# A nanobody against the ribonuclease VapC29

A lone phenylalanine stood out at this site: it was the only residue there on a strand, with helices and loops supplying the rest. The site belonged to VapC29, a ribonuclease from the Mycobacteriaceae, and the binder was a nanobody of 118 residues. Every structure and every effect on binding described here was computed, and none was measured.

The target sequence: MTVLLDANVLIALVVAEHVHHDAAADWLMASDTGFATCPMTQGSLVRFLVRSGQSAAAARDVVSAVQCTSRHEFWPDALSFAGVEVAGVVGHRQVTDAYLAQLARSHDGQLATLDSGLAHLHGDVAVLIPTTT

The starting nanobody, numbered straight along the chain: QVQLVESGGGLVQPGGSLRLSCVDSRSSRRIDRDNWYRQAPGKERELVAALGLFGLPSYADSVKGRFTISRDNAKNTVYLQMRDLKPEDTAVYYCNLRDSARRGDNPWGQGTQVTVSS

A model of the two together, with the target as the first chain:
Amino acid sequence: MTVLLDANVLIALVVAEHVHHDAAADWLMASDTGFATCPMTQGSLVRFLVRSGQSAAAARDVVSAVQCTSRHEFWPDALSFAGVEVAGVVGHRQVTDAYLAQLARSHDGQLATLDSGLAHLHGDVAVLIPTTT
Amino acid sequence: QVQLVESGGGLVQPGGSLRLSCVDSRSSRRIDRDNWYRQAPGKERELVAALGLFGLPSYADSVKGRFTISRDNAKNTVYLQMRDLKPEDTAVYYCNLRDSARRGDNPWGQGTQVTVSS
């Protein structure tokens, strides 16, 4: 079962000094399960890296490195928002989460997250990455 | 057992360049972070450069723009390319590779001496 990485998980894996890097890396390396990225999560990664002082070319090279990983699958944004399940979505910040959860459902996969609220709202598809207490 | 071999140190003049190498003789697919540290006489060991799981480097402010970390997975080797070396870069340089399967068991090598002196 392939797992879509939400943007924060992807960033945590990429940034070696991230507070959750070790937890995300340990979780990813604990199995041989494939992982997915999509245009929204890749875009979030690029925006984060550029905001953090990386050139756009360097950020793009990071996306290429992620995609060259043998376990990686690319999932295009093939869903209309008209088909996204929005039950329990009450704030604008939850809209992207709902889309990513629906994308994972359409692939018979899961959505990996560091956010306990996301994991609770989308409990049918979300996997919460364990961090320390 | 893990065998880390650092090499490439030496004596250089200010403005010079060196490339350090770190070879791990054990083949491991579980390395998730490559680190270079240095320790100057009478100072604590400090992180100089790190390379994350997907190849994004990070650097201490004192070496940004002058040092470059890289990895050659085919050779199981991590490099630290040092340019525009300054006397304050004088230290023993160590690599440390995080193995996610052996957390808390990340041994140090012997290090390689870098001396920058006119």

In the starting model, the binder's CDR2 laid F54 and L56 against a hydrophobic patch that included that phenylalanine, the target's F35, while binder S58 reached target E17. CDR1 and CDR3 faced a helix carrying the target's D22, D26 and M29. Each design was made from the best sequence so far, the parent sequence, and compared with it.

## CDR3 and the acidic helix

The first design carried the replacement S100D, and computed binding went down. The binder's serine had rested against target M29, but with aspartate the complex could not be placed reliably. A likely reason was that the new negative charge sat near the target's D26.

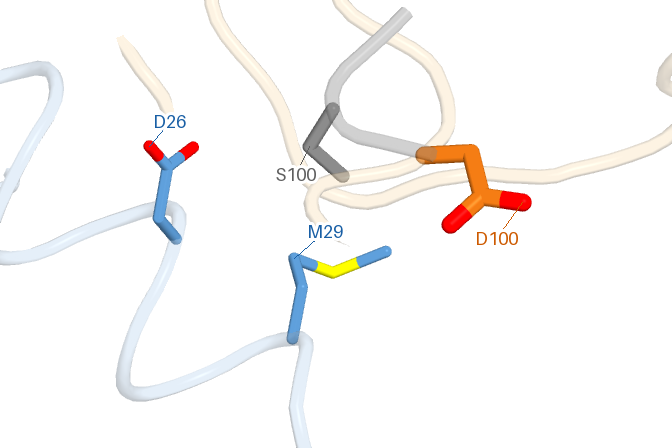
S100D beside target D26 and M29, with the old side chain in gray, the new one in orange and the target's residues in blue. Only one of the repeated predictions is pictured each time, with dashes for its possible hydrogen bonds; the description keeps to bonds found in a majority of the models.

With R98W, the modelled interaction got weaker. The binder's arginine had lain against target D22 and formed salt bridges with D22 and D26. Tryptophan had no positive charge to offer those carboxylates, which probably explained why no dependable arrangement emerged.

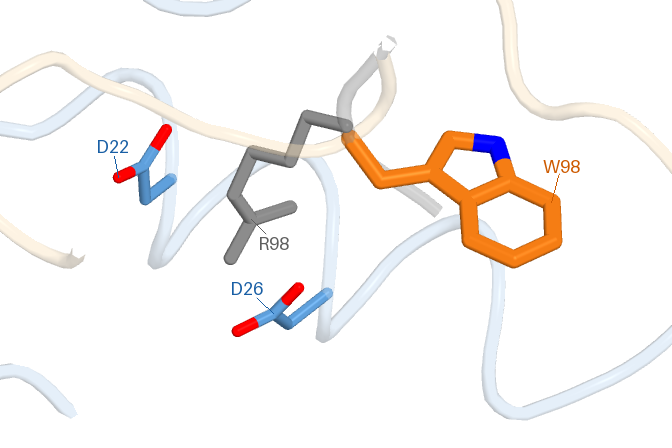
R98W near target D22 and D26, with the variant laid onto the earlier design's pose.

## CDR2 and the hydrophobic patch

F54P sent computed binding down. In the parent sequence, this CDR2 phenylalanine had nestled among the target's L13, V14, F35 and V66. Proline left the docking uncertain, perhaps because it both removed the aromatic ring and constrained the backbone.

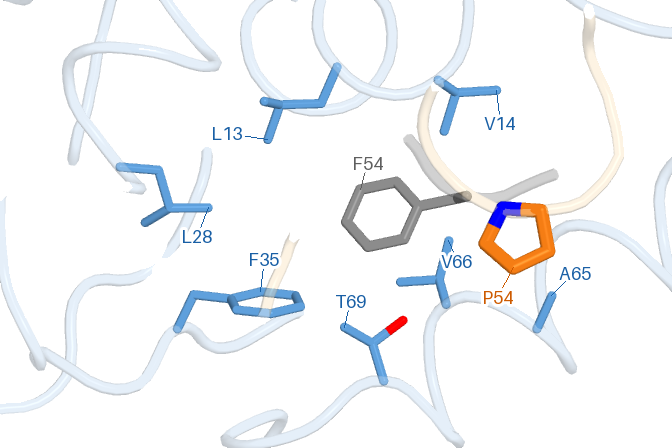
F54P with target L13, V14, L28, F35, A65, V66 and T69.

For F54Y, the modelled interaction stayed about the same. Tyrosine kept target V14 and V66, gave up L13 and F35, and picked up A65. The patch apparently accepted a similar ring in a slightly different position. With nothing gained, phenylalanine stayed.

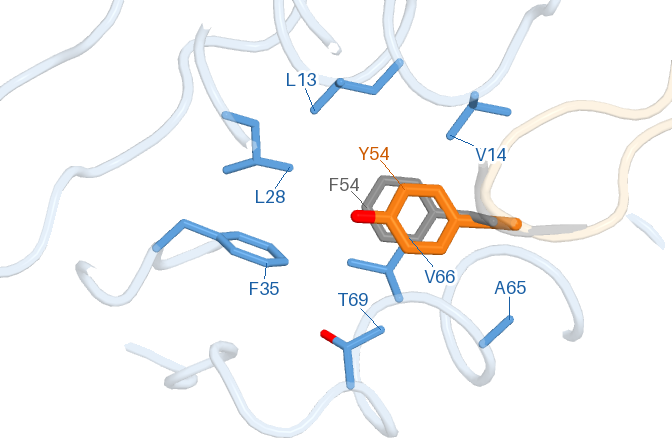
F54Y with target L13, V14, L28, F35, A65, V66 and T69.

The next design, F54V, made the modelled interaction weaker, and its position on the target was unclear. Valine was hydrophobic too, but presumably too short to cover the ring's span from target L13 to V66.

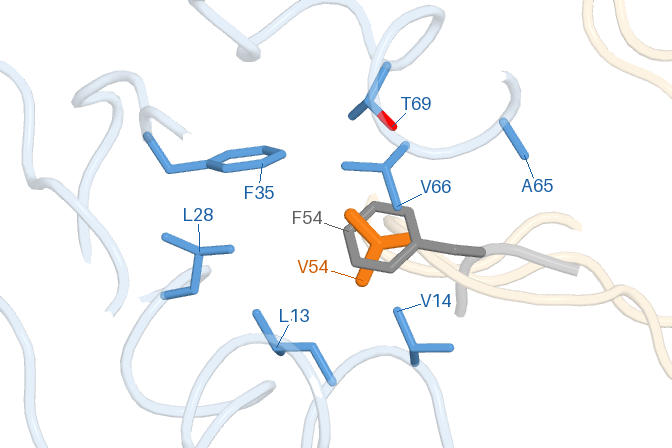
F54V among target L13, V14, L28, F35, A65, V66 and T69.

F54L and S100E came together, and computed binding went down. No trustworthy model showed what became of the old contacts with the hydrophobic patch and target M29. Losing the ring could have been responsible, as could adding an acid near target D26, and this design could not separate the two.

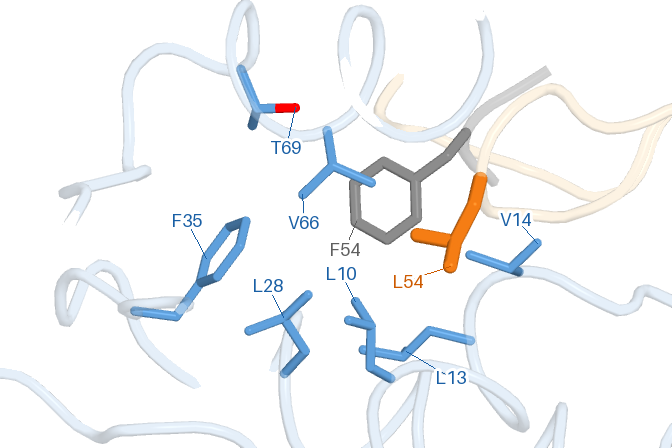
F54L near target L10, L13, V14, L28, F35, V66 and T69, with the variant laid onto the earlier design's pose.

## The arginines and their surroundings

Under R98L, the modelled interaction again got weaker, with no settled geometry. Leucine, like tryptophan, could not reproduce the salt bridges to target D22 and D26. That two side chains of such different size fared alike suggested that the missing charge was what mattered.

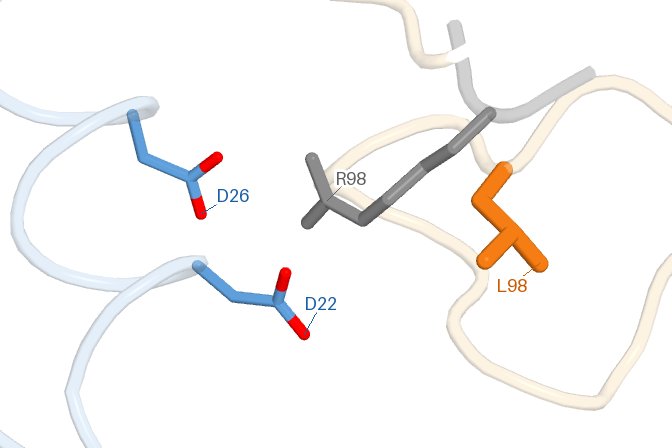
R98L beside target D22 and D26.

Pairing R33Y with F54W brought computed binding down. The binder's R33, in CDR1, had touched target A16, hydrogen-bonded to its backbone and formed a salt bridge with D22. Tyrosine gave up that charge, while tryptophan asked the hydrophobic patch to take a larger ring. Either might have accounted for the uncertain docking.

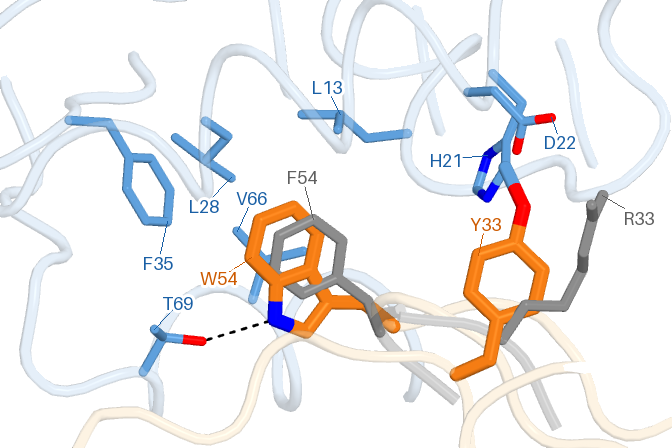
F54W and R33Y with target L13, H21, D22, L28, F35, V66 and T69.

## A CDR2 position away from the target

After P57W, computed binding went down. The binder's proline had made no consistent contact with the target, and the variant gave no reliable complex, so contacts did not explain the result. A bulky side chain may have disturbed the loop carrying binder F54 and L56.

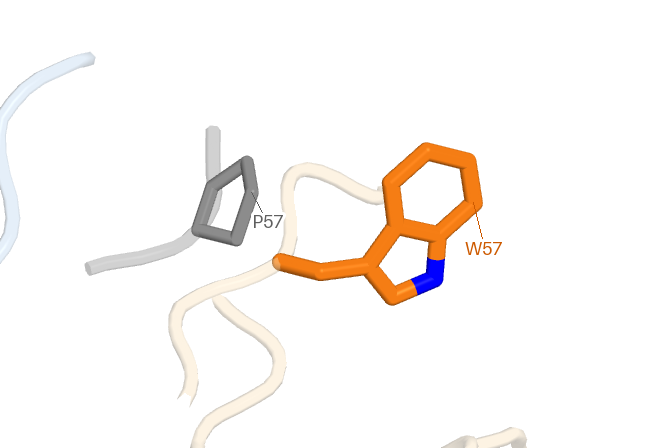
P57W, with no target residue close enough to be drawn.

## CDR1 and the acidic helix

The replacement D32N made the modelled interaction far stronger. The binder's aspartate had leaned on target A25, with its charge close to the like charge of target D26. Asparagine kept the A25 contact, hydrogen-bonded to D26 and made a backbone hydrogen bond to target H21. Binder S100 also gained a hydrogen bond to D26.

Notice how little the shape changed: a carboxylate became an amide. That seemed enough to turn a repulsive neighbour into a hydrogen-bond donor. This design became the parent sequence.

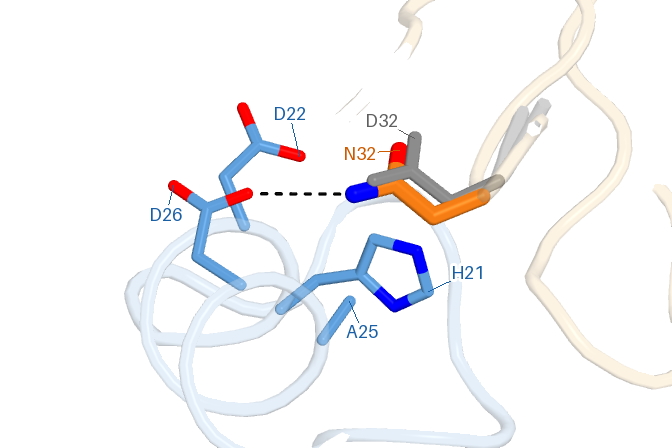
D32N with target H21, D22, A25 and D26.

N32D together with N106D drove computed binding far down. Asparagine's contacts with target H21, A25 and D26 gave way to a complex that could not be placed with confidence. Binder N106, in CDR3, had had no regular partner on the target. Restoring the acid at position 32 was probably costly, given the previous design, although the share due to N106D was unknown.

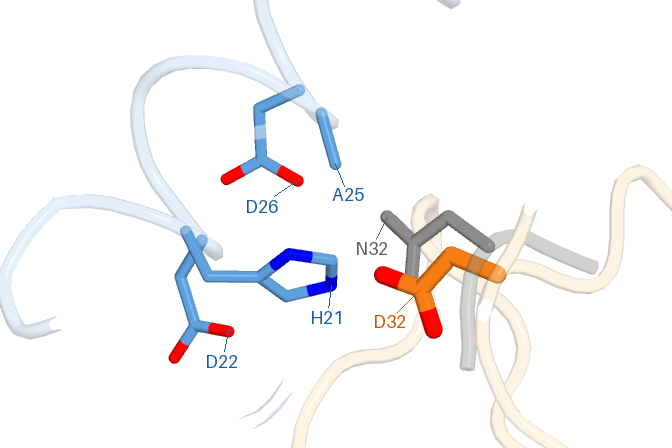
N32D with target H21, D22, A25 and D26.

When N32Y was combined with L51F, the modelled interaction got far weaker. Tyrosine still touched target A25, but it lay against D22 and hydrogen-bonded there, abandoning H21 and D26. Binder R98 lost its salt bridge to D26, S100 went from hydrogen-bonding with D26 to merely touching it, and R33 lost contact with H21. In CDR2, L51 had only grazed target A16, and phenylalanine found no lasting partner. The disrupted network around D26 was a plausible cause, though neither replacement was tested alone.

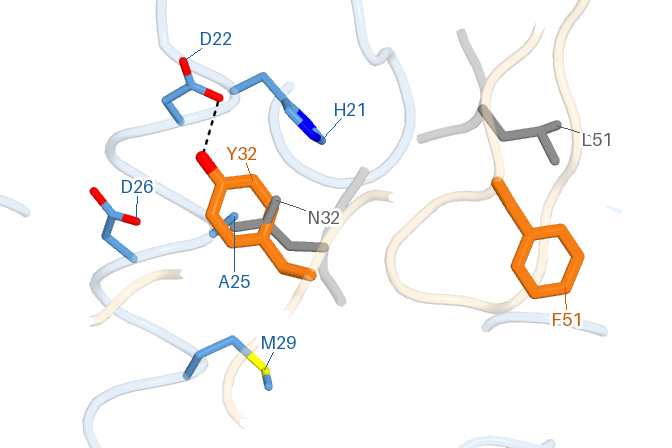
N32Y and L51F with target H21, D22, A25, D26 and M29.

## The CDR2 loop and its neighbours

With P57G, computed binding went up. Neither proline nor glycine held any steady contact with the target, and the only gain was distant, where binder S100 settled against target D26. The contacts therefore explained little. Since tryptophan had gone the other way, removing proline was not sufficient, and glycine's small size or flexibility may have suited the loop. G57 joined N32 in the parent sequence.

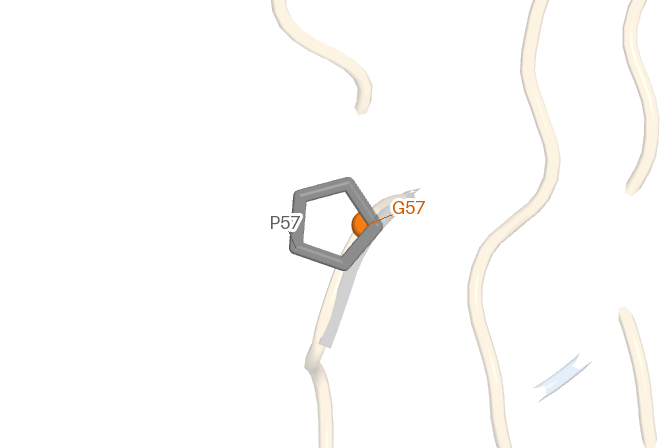
P57G, with no target residue near enough to appear.

The design with L56F and S58T made the modelled interaction stronger. In the parent sequence, binder L56 had touched target V14 and V62. Phenylalanine kept both and also reached V15, L49 and Q54, while threonine preserved serine's hydrogen bond to target E17.

Nearby, the binder's framework residue L47 came against E17, its L53 formed a backbone-to-backbone hydrogen bond with target L13, and its F54 reached target T69. Fuller coverage of the hydrophobic surface was a reasonable explanation, but the credit belonged to the pair. Both replacements were carried forward.

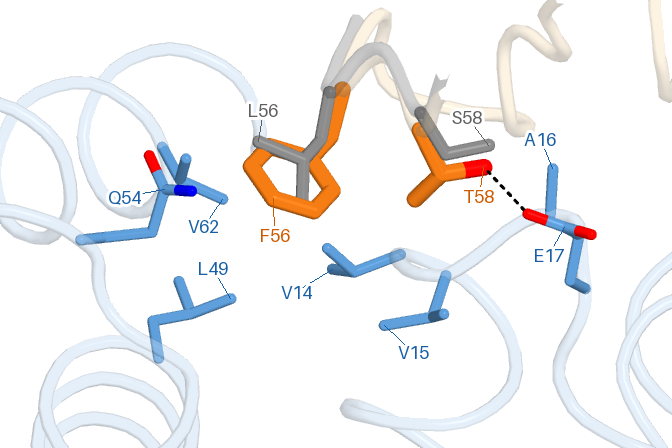
L56F and S58T with target V14, V15, A16, E17, L49, Q54 and V62.

R30K with S100I took computed binding down. In CDR1, lysine kept arginine's hydrogen bond to the backbone of target M29 and added a contact with that residue. Isoleucine lay against target D26 and M29 but could not make serine's hydrogen bond to D26. Binder L53 also reached M29. The extra packing may not have repaid the loss of a polar partner for D26, although the lysine could also have contributed.

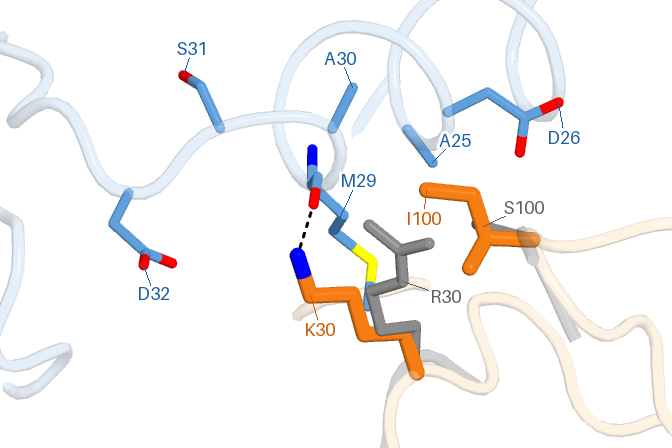
S100I and R30K with the target's A25, D26, M29, A30, S31 and D32.

For T58K, the modelled interaction got far weaker. Lysine lay against target E17 and replaced threonine's hydrogen bond with a salt bridge, but the surroundings shifted. Binder L47 lost E17, and F54 lost target T69 while gaining L10. Binder L53 gained a contact with target A25 and a backbone hydrogen bond to H21. The long side chain may have moved CDR2 out of its favoured seat, at a cost greater than one charge pair could repay.

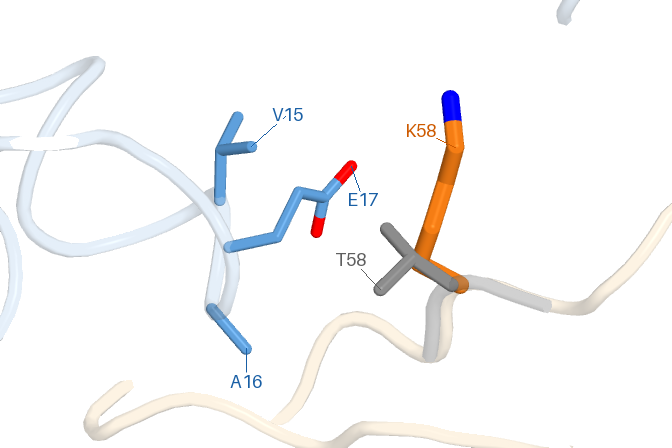
T58K with target V15, A16 and E17.

## The whole interface

The best design carried D32N, L56F, P57G and S58T. Its computed binding was far above that of the start, and its interface was predicted with confidence.

Its sequence: QVQLVESGGGLVQPGGSLRLSCVDSRSSRRINRDNWYRQAPGKERELVAALGLFGFGTYADSVKGRFTISRDNAKNTVYLQMRDLKPEDTAVYYCNLRDSARRGDNPWGQGTQVTVSS

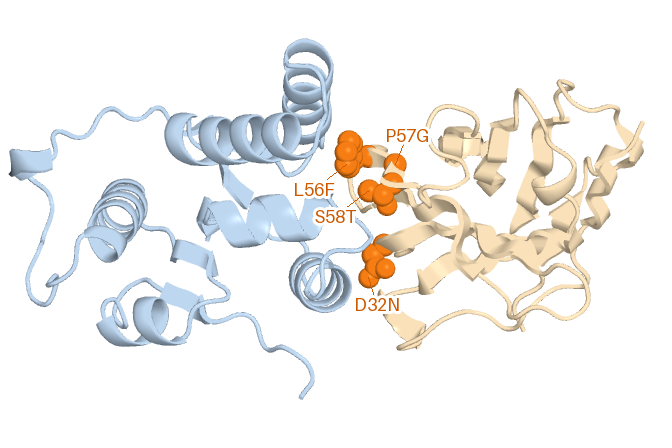
The whole final complex, with the target in pale blue, the binder in pale orange and the side chains that differ from the start as orange spheres.

What, then, did this target want from a binder? Along its acidic helix, the predictions favoured positive charges and compact hydrogen-bond donors. Binder R98 paired with target D22 and D26, R33 paired with D22, and N32 and S100 hydrogen-bonded to D26. Binder R30 held the backbone of target M29.

On the hydrophobic patch, the predictions favoured aromatic rings: phenylalanine or tyrosine at binder position 54, and phenylalanine at 56, which was tested only alongside T58. Glycine was preferred at 57, and a short hydroxyl side chain at 58 suited target E17.

The predictions argued against acids at binder positions 32 and 100, hydrophobic replacements for R98, valine or proline at 54, tryptophan at 57, and lysine at 58, even though that lysine formed a salt bridge.